User: The target is tetratricopeptide repeat domain 32 from Boreoeutheria.

Target sequence: MEGRQEQERQKTLALAQARFQKGEYIEAEALYSAYIRQCACAAAVGTSPRSKCSPKDLATAYNNRGQIKYFRVDFDDAMDDYTSAIQVQPNFEVPYYNRGLILYRLGYFDEALEDFKKVLDLNPGFHDATLSSKQTILDKEEKQRRNPKKKSLKNLT

Starting minibinder: MTEEEEFEELKKELAALAKNYKLSEKTERIVDFFLNTDPPENSDGAELFLESLRREIAKIRKQ

Reply: All structures here are modeled, so every effect on binding is a prediction, not a measurement.

User: Binder Arg29, in helix 2, rests against the target's Leu106 and Gly107, near the similarly charged Lys143. What does R29Y do?

Reply: It is predicted to be neutral, so the starting design remains the current lead. Tyrosine covers the same two residues without the positive charge, which suggests that repulsion from Lys143 costs little.

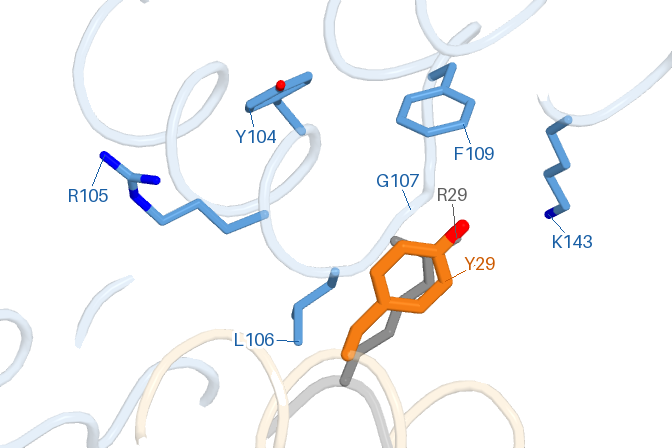
R29Y beside target Leu106, Gly107 and Lys143, with the old side chain gray, the new one orange and target residues blue. These views use one predicted model apiece and draw its polar contacts as dashes; the text counts only contacts that most of the models share.

User: In helix 3, binder Leu48 touches target Ile26 and Arg72. How does L48Y fare?

Reply: Predicted affinity is far lower, and leucine stays. Tyrosine keeps both contacts and also reaches target Ile68, but its rigid ring and polar hydroxyl may fit poorly in a space that suits leucine.

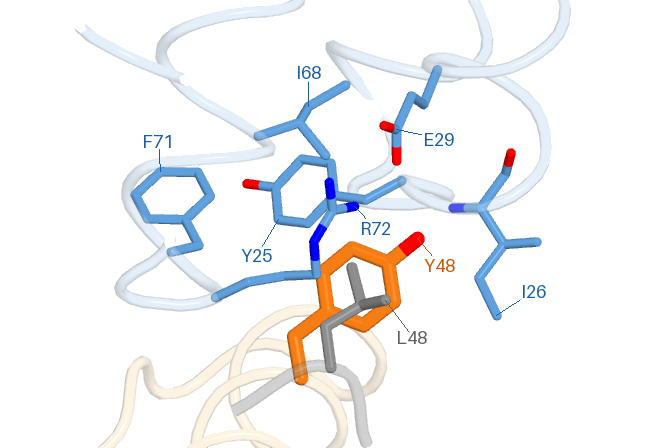
L48Y with target Ile26, Ile68 and Arg72.

User: Binder Phe33, in helix 2, lies against target Val73, Phe75 and Arg105. What about F33Y?

Reply: This substitution is predicted to be beneficial, and the variant becomes the current lead. The ring keeps all three partners, while binder Asn42 loses contact with target Tyr25. The hydroxyl may suit the polar surroundings of Arg105, though no new hydrogen bond appears to explain the gain.

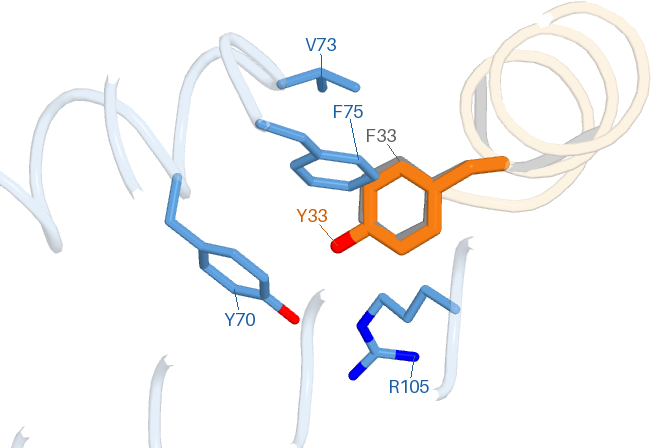
F33Y with target Val73, Phe75 and Arg105.

User: Binder Thr27, also in helix 2, has no lasting contact with the target. What happens with T27S?

Reply: It is predicted to be harmless, with no advantage, so threonine stays. Serine makes no stable contact either, although binder Asn42 regains target Tyr25. The missing methyl group probably matters little here.

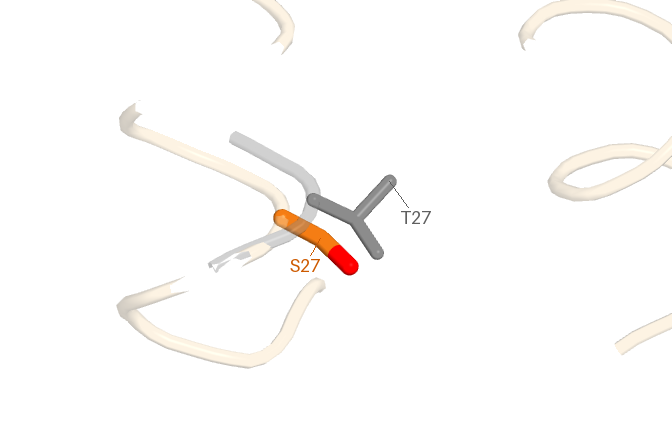
T27S, with no target residue near enough to draw.

User: With Tyr33 in place, binder Arg29 still touches target Leu106 and Gly107, close to Lys143. What does R29Y do in this setting?

Reply: Predicted affinity is essentially unchanged, and arginine is retained. Tyrosine now meets target Arg105 as well as Leu106 and Gly107. Either large side chain seems able to cover this patch.

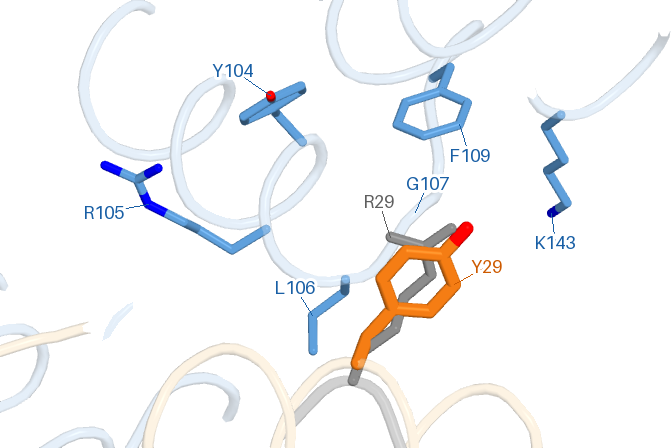
R29Y with target Arg105, Leu106, Gly107 and Lys143.

User: Binder Arg55, in helix 3, forms a salt bridge with target Asp74. How does R55K compare?

Reply: The swap is predicted to be neutral and is not carried forward. Lysine keeps the charge but holds no persistent contact with the target, so this salt bridge appears to contribute little.

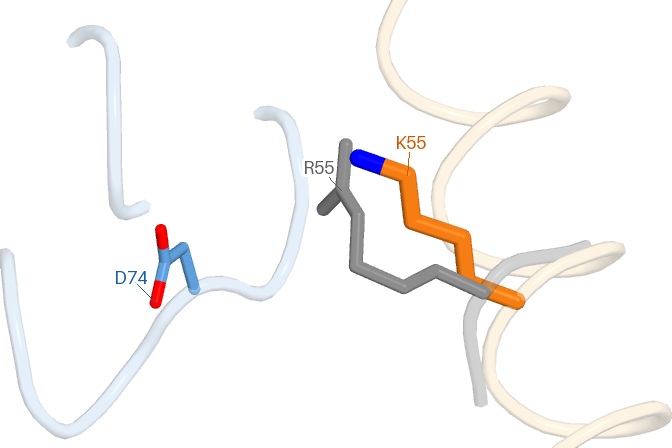
R55K with target Asp74.

User: Binder Thr37 sits in the loop after helix 2, without any consistent target contact. What is the effect of T37I?

Reply: The variant is expected to be a weaker binder, so it is set aside. Isoleucine finds no regular partner either, and the contacts leave the loss unexplained. A hydrophobic replacement might disturb the binder's own loop.

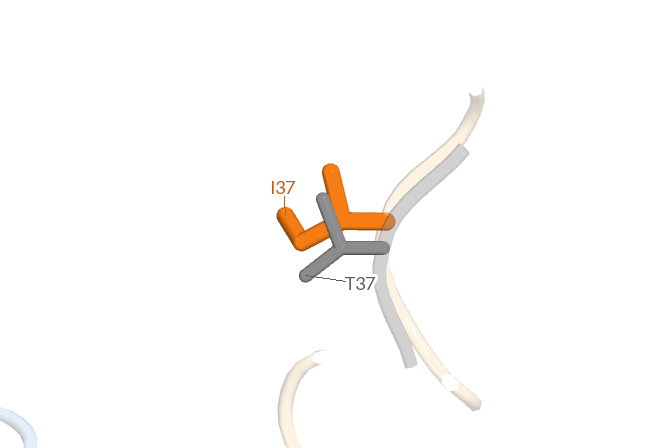
T37I, with no target residue within drawing range.

User: Binder Asp44, in helix 3, nestles against target Glu24, Tyr25 and Ile26 and hydrogen-bonds to the backbone of the latter two. What about D44F?

Reply: It is predicted to destabilize the complex severely, and aspartate stays. Phenylalanine touches only target Gly23. Helix 2 contacts rearrange too: binder Arg29 trades target Gly107 for Tyr108, and binder Glu25 loses its salt bridge to target Lys143. The likely cause is that a phenyl ring cannot replace a carboxylate in accepting hydrogen bonds from backbone amides.

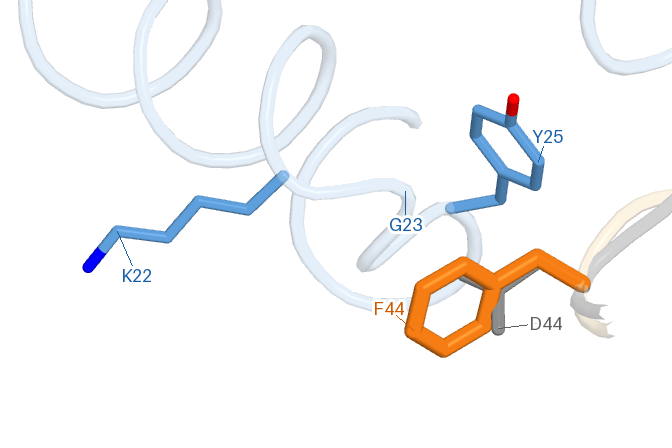
D44F with target Lys22, Gly23 and Tyr25, the old binder superimposed on the new pose.

User: Binder Arg29 lies over target Leu106 and Gly107, with Lys143 nearby. How does R29E turn out?

Reply: Predicted affinity drops sharply, so the current lead stands. Glutamate touches Leu106 alone and forms no salt bridge with Lys143. Arginine and tyrosine both reach Gly107, so this site may need a larger side chain, or may disfavor negative charge.

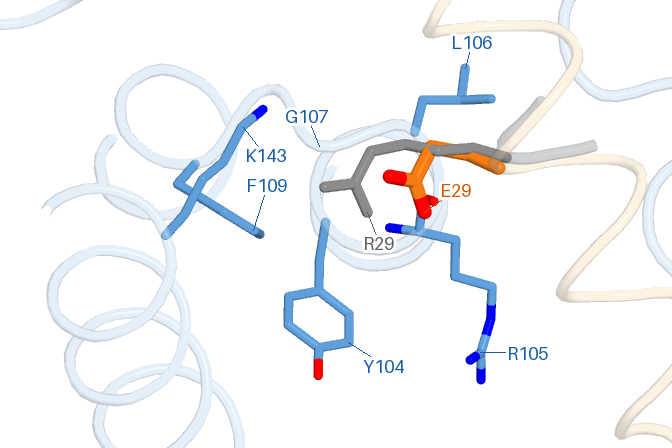
R29E with target Leu106, Gly107 and Lys143.

User: Binder Lys26, in helix 2, forms a salt bridge with target Asp76 and leans on Leu106. What does K26I do?

Reply: It is predicted to be strongly deleterious and is discarded. Isoleucine loses both partners and contacts target Tyr108 instead. Lysine probably suits the site because its hydrocarbon stem meets Leu106 while its charged tip reaches Asp76.

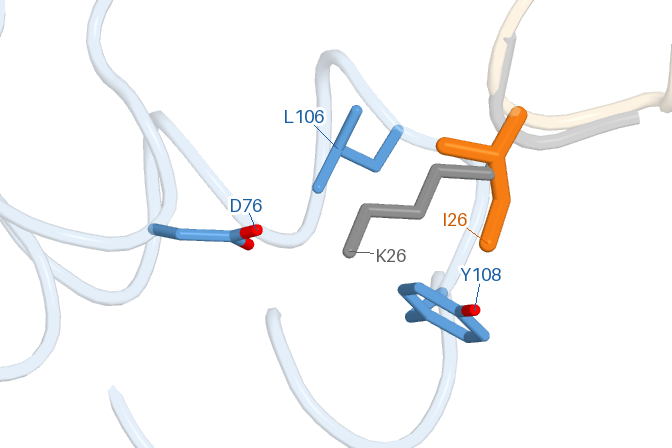
K26I with target Asp76, Leu106 and Tyr108.

User: And K26F, replacing that same lysine beside target Asp76 and Leu106?

Reply: This variant is expected to be a much weaker binder, so lysine remains. The ring touches target Phe75, Asp76, Met79, Leu106 and Tyr108, but the binder shifts, and its Glu25 parts from target Lys143. Both hydrophobic replacements give up the Asp76 salt bridge, suggesting that extra packing cannot make up for it.

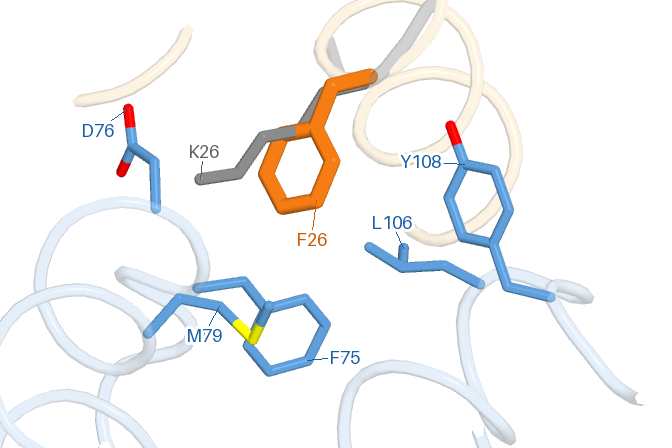
K26F with target Phe75, Asp76, Met79, Leu106 and Tyr108, the old binder overlaid on the new pose.

User: Binder Gly45, in helix 3, only grazes target Tyr25. What comes of G45N?

Reply: The substitution is predicted to be neutral, and glycine is kept. Asparagine rests against Tyr25 and hydrogen-bonds to the backbone of target Gly23. Meanwhile, binder Asp44 loses contact with target Glu24 and Tyr25, including its hydrogen bond to Tyr25, so gains and losses may cancel.

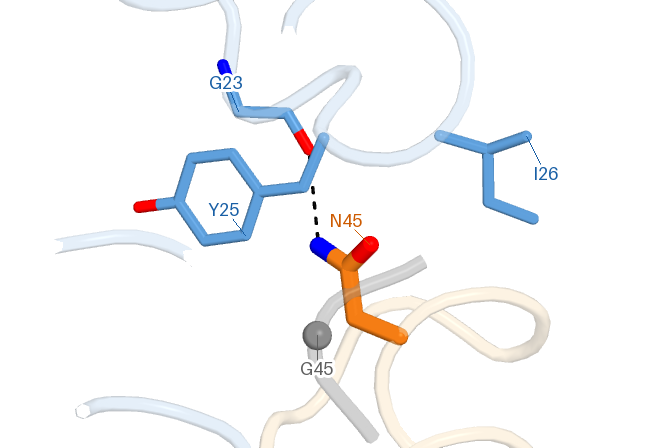
G45N with target Gly23, Tyr25 and Ile26.

User: Binder Glu25, in helix 2, makes a salt bridge with target Lys143. What about E25D?

Reply: Shortening it is predicted to be harmless, though no improvement, so glutamate stays. Aspartate has no enduring target contact, and binder Arg29 no longer sits near Lys143. Either the bridge is worth little, or reduced repulsion offsets its loss.

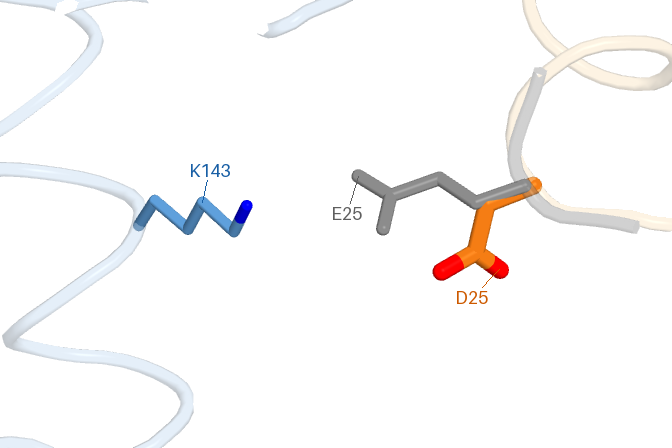
E25D with target Lys143.

User: Binder Ser52, in helix 3, touches target Arg72 and hydrogen-bonds to its backbone. How does S52G fare?

Reply: Predicted affinity is higher, and this variant, which keeps Tyr33, becomes the current lead. Glycine gives up the hydrogen bond and just brushes Arg72. Elsewhere, binder Ile30 gains target Phe75, while binder Asn42 meets target Tyr25 and hydrogen-bonds to the Gly23 backbone. Removing the side chain may let the binder settle more snugly.

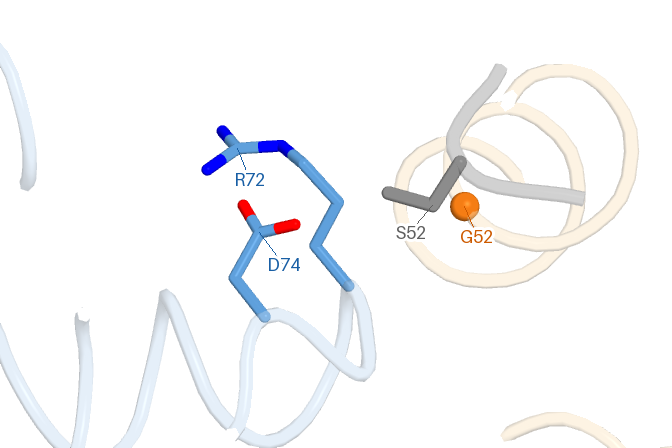
S52G with target Arg72 and Asp74.

User: Binder Glu51, also in helix 3, lies along target Arg72 and forms a salt bridge with it. What does E51F do?

Reply: It is predicted to be neutral and is not adopted. Phenylalanine stays against Arg72 without the salt bridge, and binder Pro40 loses target Phe71. Contact between the ring and the arginine may compensate for the missing charge pair.

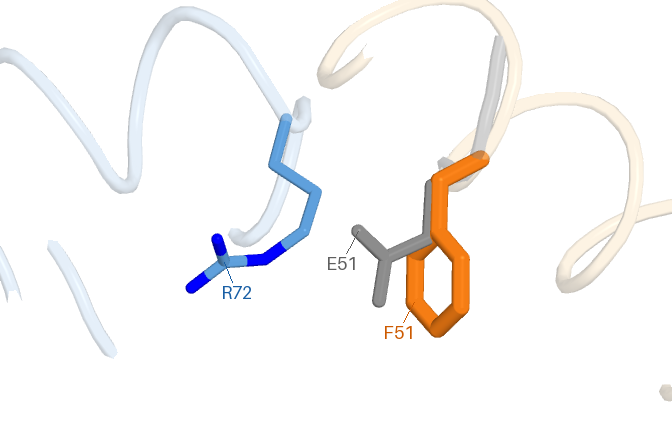
E51F with target Arg72.

User: Binder Asp44 touches target Glu24, Tyr25 and Ile26, bonding to the backbone of the latter two. What happens with D44E?

Reply: Predicted affinity holds about level, so aspartate stays. Glutamate preserves both hydrogen bonds and touches Glu24 and Ile26, while binder Leu48 switches from target Ile26 to Tyr25. Together with D44F, this suggests that the carboxylate matters more than its exact reach.

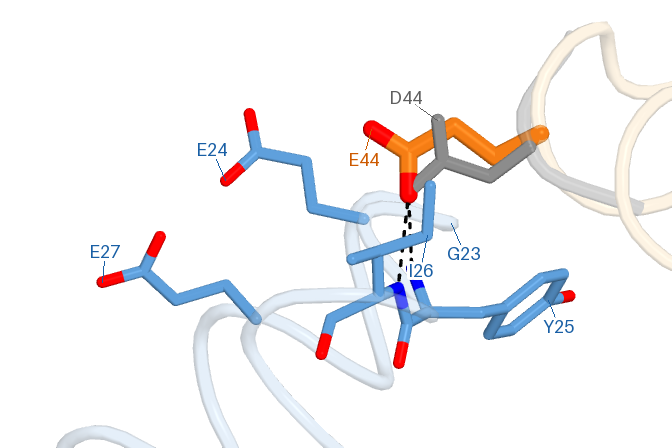
D44E with target Glu24, Tyr25 and Ile26.

User: Which design is best overall?

Reply: The variant carrying F33Y and S52G, which is expected to be a much stronger binder than the starting design.

Final sequence: MTEEEEFEELKKELAALAKNYKLSEKTERIVDYFLNTDPPENSDGAELFLEGLRREIAKIRKQ

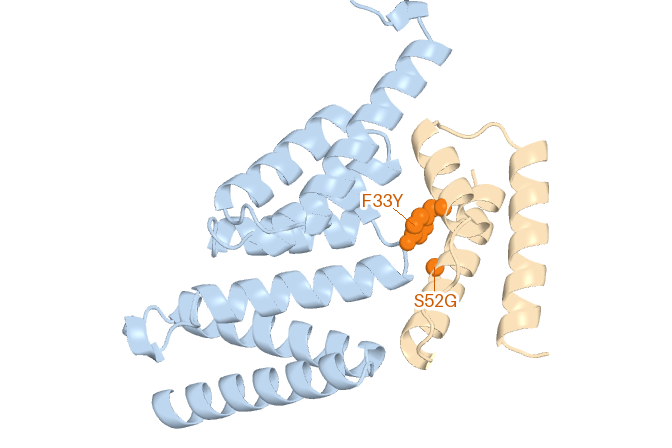
The final complex, with the target pale blue, the binder pale orange and the side chains that differ from the start as orange spheres.

User: What does this target want from a binder?

Reply: The predictions favor two polar anchors: lysine at binder position 26, pairing with target Asp76, and aspartate or glutamate at binder position 44, bonding to the backbone of target Tyr25 and Ile26.

Between them, the models prefer tyrosine over phenylalanine at binder position 33, against target Val73, Phe75 and Arg105. They also favor leucine at 48, beside target Ile26, Phe71 and Arg72, and glycine over serine at 52. Arginine or tyrosine at binder position 29 covers target Leu106 and Gly107. Binder Ile30, Phe34 and Phe49 add hydrophobic contact, though their importance is untested.

The salt bridges from binder positions 25, 51 and 55 each appear dispensable. The predictions argue against hydrophobic replacements at either anchor, tyrosine at 48, glutamate at 29 and isoleucine at 37, and they show that touching more target residues need not raise predicted affinity.